# Designing a minibinder for the SH2 domain of SH2 domain-containing protein 4B

The surface this binder covers includes a pair of arginines, a stretch of beta sheet and several loops that mix polar and hydrophobic residues. It belongs to the SH2 domain of mouse SH2 domain-containing protein 4B, and the 85-residue binder meets it mainly with its second and third helices.

Target sequence: WFHGIISRESAEDLLENMTEGAFLVRVSEKIWGYTLSYRLQRGFKHFLVDASGDFYSFLGVDPNRHATLTDLIDFHKEEIITVSGGELLQEPC

Starting binder: HLSAKEKVKIYKYKMEYVIYQLRTGPEAKKYDPDFLDALGDMLDELKALAENEPEEGVKIYYGFIKVLRVYFERNGKPFDFSYLQ

Backbone model:
């Protein structure tokens, strides 16, 4: 699921033909560390990953702190990211 | 003292205004679309929490301020946070 430095558009192209819950992690081209790109039923969603404090969390929406990026991913296979979206990580891209 | 429900109602309007200004202002084309969408997604999350979990909605508002702070500090650009107090 780790794709390195790819654009938002390239991430969406990779996820286009996948089902809801498909995801990948990319390195932001600008100033963020990592971004998780997620396949919705229609469209895509992109979550900012906070890595600033030697812990990993989804910036602004998830208060849980994880020791590694893999731990963040594995936690959200069973726990929704947001109430509004109900996102569960399913198929790694 | 405002209740969490009253706070979330005010915070919703404040978030809407800031997102509108960033999307329509002179720098709109320069902002990272992941940044702008994250702000919009936090507004949606606050709205989803407002009725039944307003204390969690208040926490989303502080997360919104944090995302703004991180973005503008890393870009070395000033942002006036006085409206969001």
């Amino acid at each position: 699921w780790f794709h390195g430095i790819i654009s938002r558009e390239s991430a969406e192209d990779l996820l286009e033909n996948m089902t809801e819950g498909a995801f990948l992690v990319r390195v932001s081209e600008k100033i963020w560390g990592y971004t998780l790109s997620y396949r919705l039923q229609r469209g895509f969603k992109h979550f900012l990953v906070d890595a600033s404090g030697d812990f990993y969390s989804f910036l602004g929406v998830d208060p849980n702190r994880h020791a590694t990026l893999t731990d963040l991913i594995d936690f959200h296979k069973e726990e929704i990211i947001t109430v509004s979206g109900g996102e569960l990580l399913q198929e790694p891209c | 003292h405002l209740s969490a429900k009253e706070k979330v109602k005010i915070y919703k309007y404040k978030m809407e205004y800031v997102i509108y200004q960033l999307r329509t202002g002179p720098e709109a084309k320069k902002y990272d679309p992941d940044f702008l969408d994250a702000l919009g997604d936090m507004l949606d999350e606050l709205k989803a929490l407002a009725e039944n979990e307003p204390e969690e909605g208040v926490k989303i508002y502080y997360g919104f301020i944090k995302v703004l702070r991180v973005y503008f500090e890393r870009n070395g650009k000033p942002f006036d946070f006085s409206y969001l107090q």

Every structure and binding outcome described here is computationally predicted, not measured. Each trial makes one swap in the parent, meaning the best design so far, and compares the variant with it.

## The start of helix 2 and the neighbouring part of helix 3

Trial 1. Binder Asp34, in helix 2, forms salt bridges with target Arg8 and Arg26. Would ordering D34Q give a better binder than the parent?

Result: No, a far worse one is predicted, and the parent stays. The variant cannot be placed reliably on the target. Glutamine can hydrogen bond, but it lacks the negative charge that probably holds the arginines.

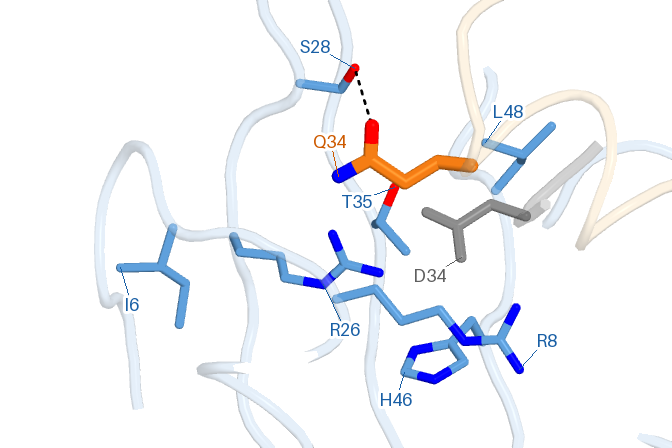
D34Q, with the old side chain in gray, the new one in orange, and target residues including Arg8, Arg26 and Thr35 in blue. Here and below, any dashes link polar atoms that lie close in one sampled model; some don't hold up in repeat predictions, and the text doesn't count them.

Trial 2. Binder Asp32, in the loop before helix 2, rests against target Lys30 and hydrogen bonds to target Trp32. Can D32Y be regarded as beneficial for engagement?

Result: No, it is predicted to be highly detrimental. No dependable binding arrangement emerges, perhaps because the aromatic ring is too bulky beside this target loop.

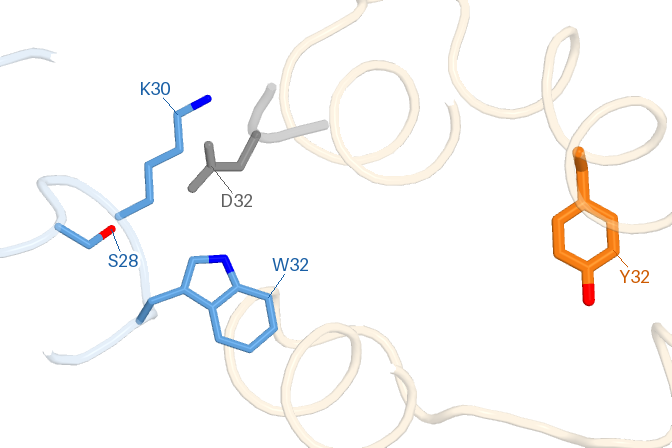
D32Y laid onto the parent's pose, with target Ser28, Lys30 and Trp32.

Trial 3. D34V puts a small, branched hydrophobic residue where binder Asp34 pairs with target Arg8 and Arg26. Would it hurt the binder's grip?

Result: Yes, modelled binding weakens greatly. The docking becomes uncertain, plausibly because valine offers the arginines neither charge nor side-chain hydrogen bonds.

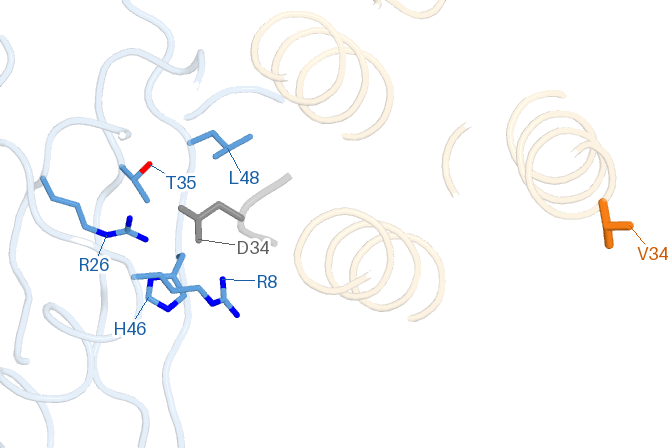
D34V laid onto the parent's pose, with target Arg8, Arg26 and Thr35.

Trial 4. Binder Arg74, in helix 3, touches target Ile31 and hydrogen bonds to its backbone. Would you expect R74Y to help the binder engage?

Result: Yes, it is expected to help, and this variant becomes the parent. Tyr74 gives up that hydrogen bond but lies against target Lys30, Ile31 and Trp32. Its neighbours adjust: binder Val70 moves from target Trp32 to Ile31, binder Tyr71 meets target Lys30, and binder Asn75 hydrogen bonds to that lysine's backbone. Binder Asp32 and Phe35 lose touch with target Trp32. The ring's broad contact with the loop probably outweighs the losses.

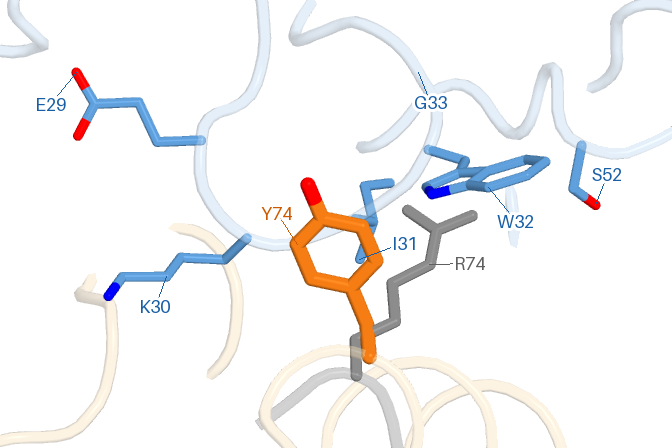
R74Y with target Glu29, Lys30, Ile31 and Trp32.

Trial 5. In this parent, binder Asp34 touches target His46 as well as bridging to Arg8 and Arg26. Does binding rise after D34I?

Result: No, predicted binding falls steeply, with no trustworthy placement on the target. Added hydrophobic surface seems to be no substitute for the salt bridges.

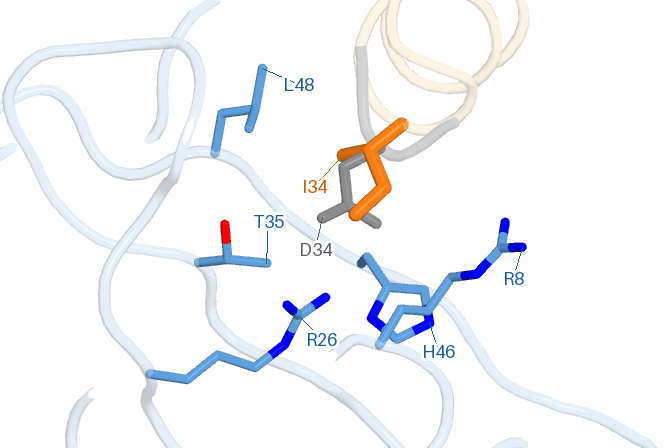
D34I with target Arg8, Arg26 and His46.

Trial 6. Binder Asp32 now rests only against target Lys30. Would ordering D32H give a better binder?

Result: No, an equivalent one is predicted, so Asp32 stays. His32 keeps the contact with target Lys30 and also touches and hydrogen bonds to target Glu29, while binder Ile60 reaches target Val61. These additions apparently bring little net benefit.

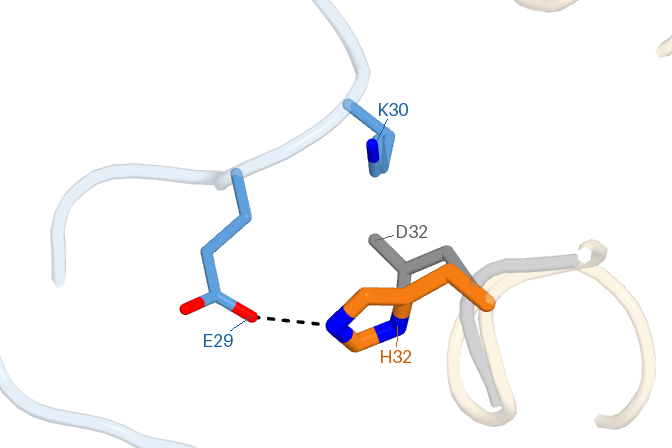
D32H with target Glu29 and Lys30.

## The ends of helix 2 and the target's loops

Trial 7. Binder Glu45, farther along helix 2, sits against target Thr82 and Val83. It hydrogen bonds to the backbone of target Val83 and Ser84 and to the serine's side chain. Can E45N be regarded as beneficial?

Result: No, it is computed to be strongly detrimental. Asn45 retains the backbone hydrogen bonds and touches target Ser84, but loses the bond to its hydroxyl and the packing against target Thr82 and Val83. A shorter, neutral side chain probably fits this loop's hydrogen bond donors less well.

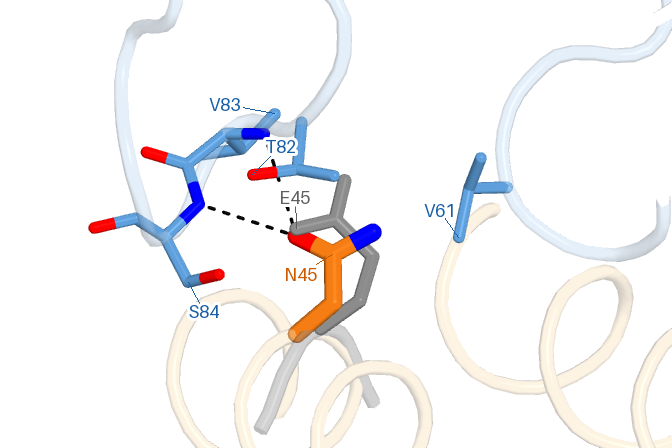
E45N with target Thr82, Val83 and Ser84.

Trial 8. Binder Pro33 begins helix 2 and leans on target Arg8. Would P33A hurt the binder's grip?

Result: No, predicted binding holds steady, and the parent is kept. Ala33 touches the same arginine, which suggests that the contact does not depend on proline's ring.

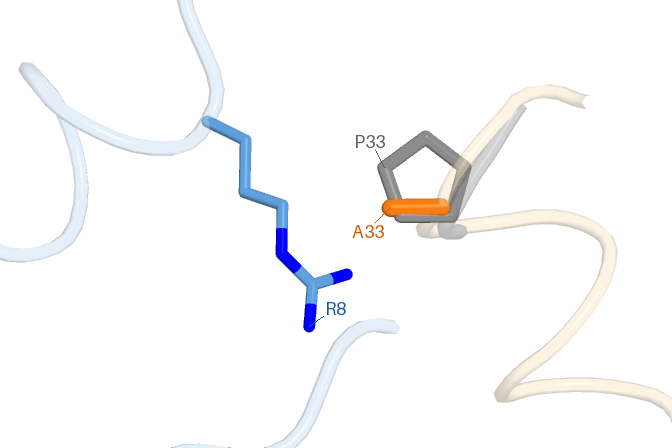
P33A with target Arg8.

Trial 9. Binder Tyr74 lies across target Lys30, Ile31 and Trp32. Would you expect Y74K to help?

Result: No, it is expected to hinder engagement. Lys74 touches only target Trp32. Binder Val70 loses target Ile31, and binder Tyr71 shifts from target Lys30 to Ile31. With both lysine and arginine ranking below tyrosine, this loop appears to prefer a ring to a flexible, positively charged chain.

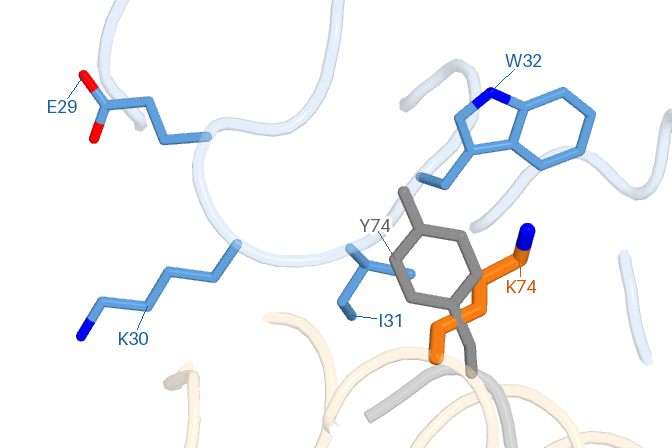
Y74K with target Lys30, Ile31 and Trp32.

Trial 10. D32Q puts a longer, neutral amide where binder Asp32 meets target Lys30. Does binding rise?

Result: No, it falls in the prediction. Gln32 touches target Glu29 and Lys30 and hydrogen bonds to the glutamate, and binder Tyr71 picks up target Ile31. Histidine makes the same contacts from position 32 without a penalty, so the contacts do not explain the drop.

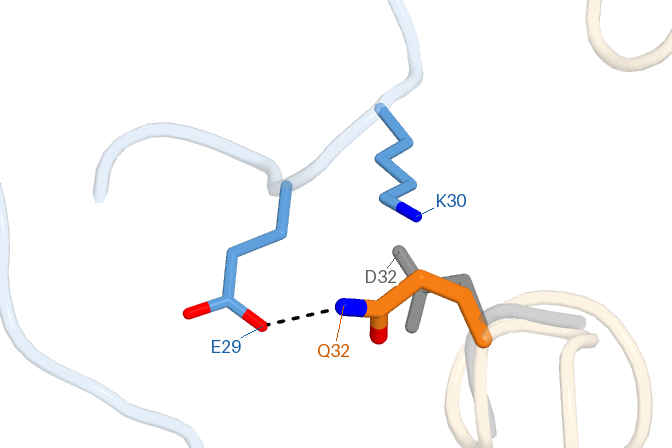
D32Q with target Glu29 and Lys30.

## Along helix 2 and across to helix 3

Trial 11. Binder Asp41, midway along helix 2, lies against Lys45 in a target strand. Would ordering D41I give a better binder?

Result: Yes, a better one is predicted, and it becomes the parent. Ile41 keeps the contact with target Lys45 and reaches target Phe47, while binder Asp34 now touches target Thr35. The aspartate forms no salt bridge with the lysine, so its charge may contribute little. Isoleucine likely suits the lysine's hydrocarbon stem and the phenylalanine ring.

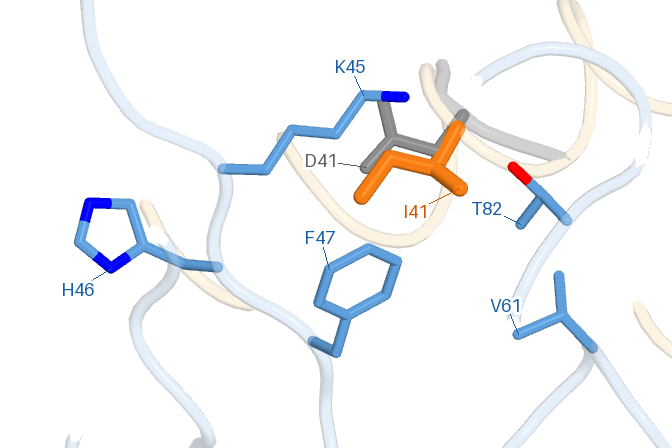
D41I with target Lys45, Phe47 and Val61.

Trial 12. Binder Met42, in helix 2, rests on Gly60 in a target loop. Can M42T be regarded as beneficial?

Result: No, it is predicted to be very detrimental. The variant has no well-defined position on the target. One possible cause is that threonine's hydroxyl becomes buried without a hydrogen bond partner.

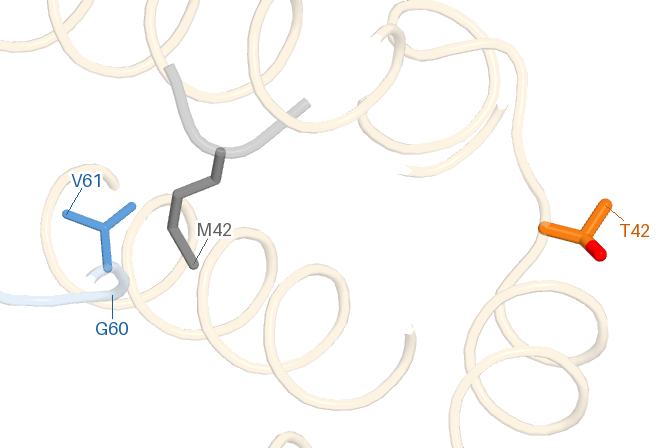
M42T laid onto the parent's pose, with target Gly60 and Val61.

Trial 13. Binder Asp34 pairs with target Arg8 and Arg26 and touches Thr35. Would D34W hurt the binder's grip?

Result: Yes, computed binding weakens severely, and no reliable complex is found. Tryptophan removes the charge and probably crowds the site as well.

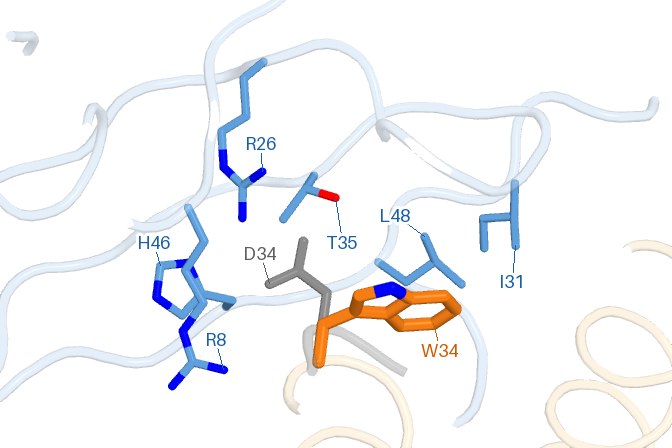
D34W with target Arg8, Arg26, Thr35 and Leu48.

Trial 14. Binder Gly63, in helix 3, only grazes target Gly60. Would you expect G63M to help?

Result: No, it is expected to hinder engagement. Met63 does settle against target Gly60, and binder Ala48 reaches target Val83. However, binder Asp34, Lys66 and Tyr71 lose their packing against target Thr35, Leu59 and Lys30, respectively. The added bulk may nudge the binder away from contacts elsewhere.

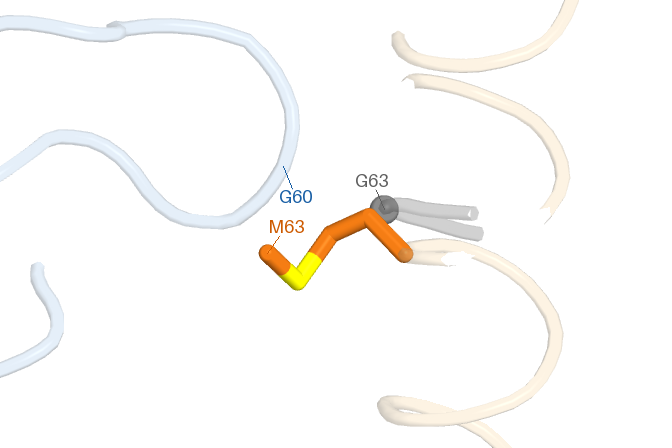
G63M with target Gly60.

Trial 15. Binder Glu45 packs against target Thr82 and Val83 and hydrogen bonds to Val83 and Ser84. Does binding rise after E45Y?

Result: No, predicted binding falls sharply, leaving the binder's placement in doubt. A bulky ring with a single hydroxyl probably cannot reproduce the carboxylate's hydrogen bonds.

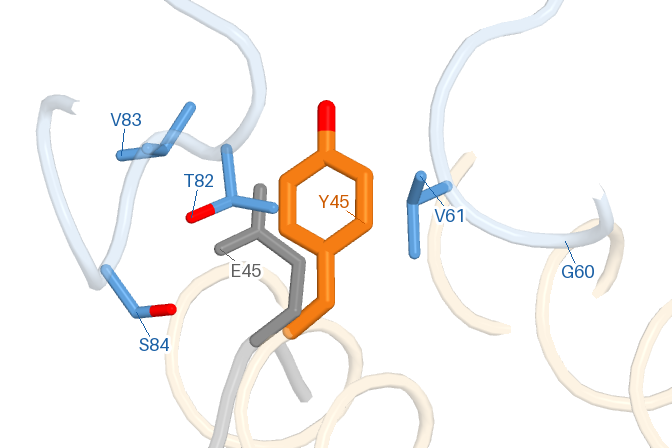
E45Y with target Thr82, Val83 and Ser84.

Trial 16. P33Y places an aromatic ring where binder Pro33 touches target Arg8. Would ordering it give a better binder?

Result: No, the modelled binder is about equivalent, and Pro33 stays. Tyr33 also rests on target Arg8. Proline, alanine and tyrosine fare alike, which suggests that this position has room to spare.

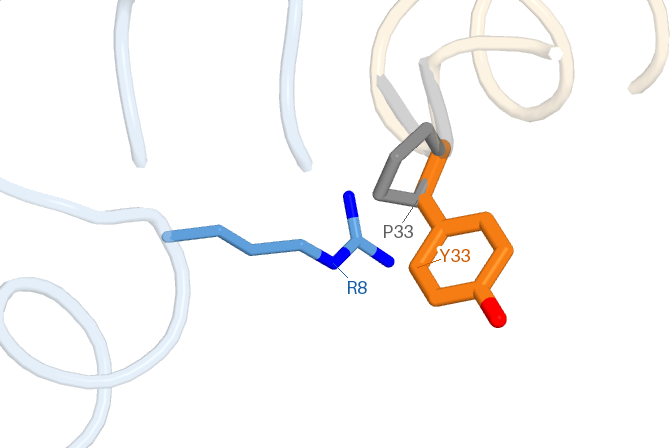
P33Y with target Arg8.

Trial 17. M42V puts a shorter, branched side chain where binder Met42 meets target Gly60. Can it be regarded as beneficial?

Result: Yes, it is predicted to be highly beneficial, and the variant becomes the parent. Val42 contacts target Gly60 and Val61, and binder Ile41 now reaches that valine too. A compact side chain may let the helix nestle against the loop. Threonine has nearly the same shape yet fares far worse, so being nonpolar seems to matter along with size.

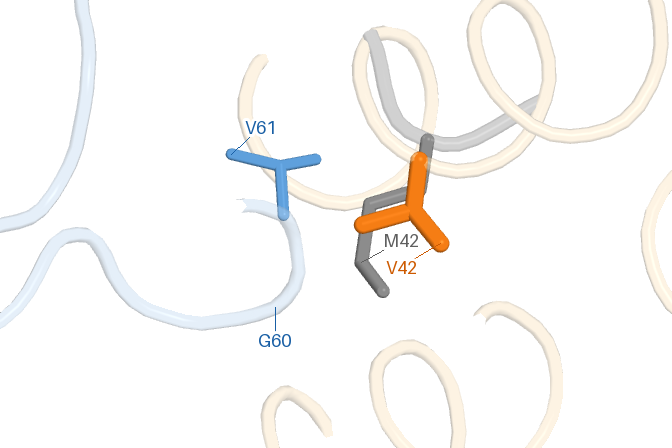
M42V with target Gly60 and Val61.

Trial 18. Binder Asp44, in helix 2, makes only glancing contact with target Ser84. Would D44E hurt the binder's grip?

Result: No, binding is expected to hold steady, and the parent is kept. Glu44 likewise just brushes the serine. Lengthening an acid at the rim of the interface apparently changes little.

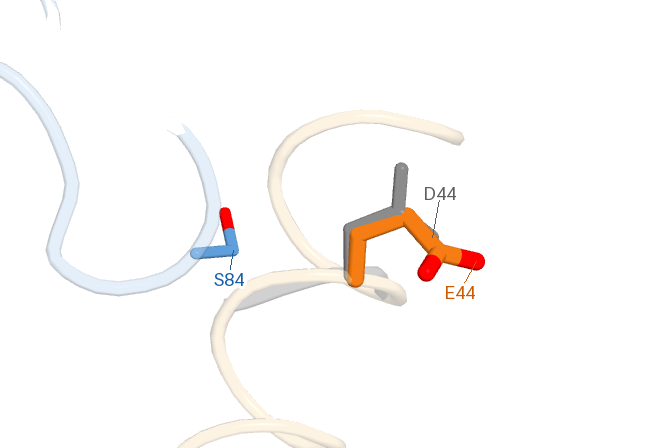
D44E with target Ser84.

Trial 19. Binder Asp34 bridges to target Arg8 and Arg26, and now both touches and hydrogen bonds to target Thr35. Would you expect D34E to help?

Result: No, it is expected to hinder engagement greatly. Glu34 keeps the salt bridges but loses target Thr35 and touches target Leu48 instead. Charge alone therefore seems insufficient, and the extra methylene probably spoils the carboxylate's fit.

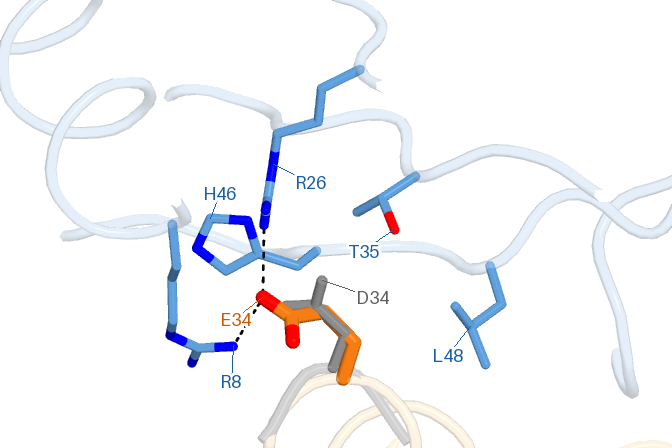
D34E with target Arg8, Arg26, Thr35 and Leu48.

## The whole interface

The best design in the series comes from trial 17. It carries R74Y, D41I and M42V, has a confidently modelled interface, and is predicted to bind far better than the starting binder.

Final binder: HLSAKEKVKIYKYKMEYVIYQLRTGPEAKKYDPDFLDALGIVLDELKALAENEPEEGVKIYYGFIKVLRVYFEYNGKPFDFSYLQ

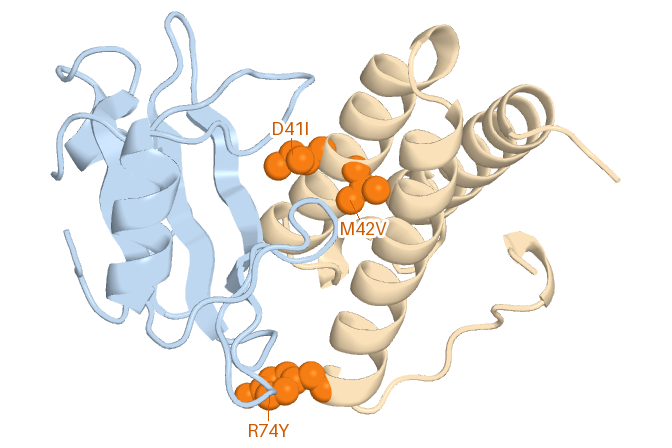
The final complex, with the target in pale blue, the binder in pale orange, and the side chains that differ from the start as orange spheres.

The predictions favor two acidic anchors on binder helix 2: Asp34 facing target Arg8, Arg26 and Thr35, and Glu45 facing the target loop from Thr82 to Ser84. Every replacement tried at either anchor ranks far lower, even glutamate for aspartate.

Between the anchors, the predictions favor branched hydrophobic residues, with binder Ile41 against target Lys45, Phe47 and Val61, and binder Val42 against target Gly60 and Val61. On helix 3, they favor an aromatic Tyr74 across the target loop from Lys30 to Trp32.

Binder positions 33 and 44 tolerate the swaps tried, and position 32 accepts aspartate or histidine. Besides altered anchors, the binder residues to avoid on this evidence are glutamine or tyrosine at 32, polar threonine at 42, bulky methionine at 63, and lysine or arginine at 74.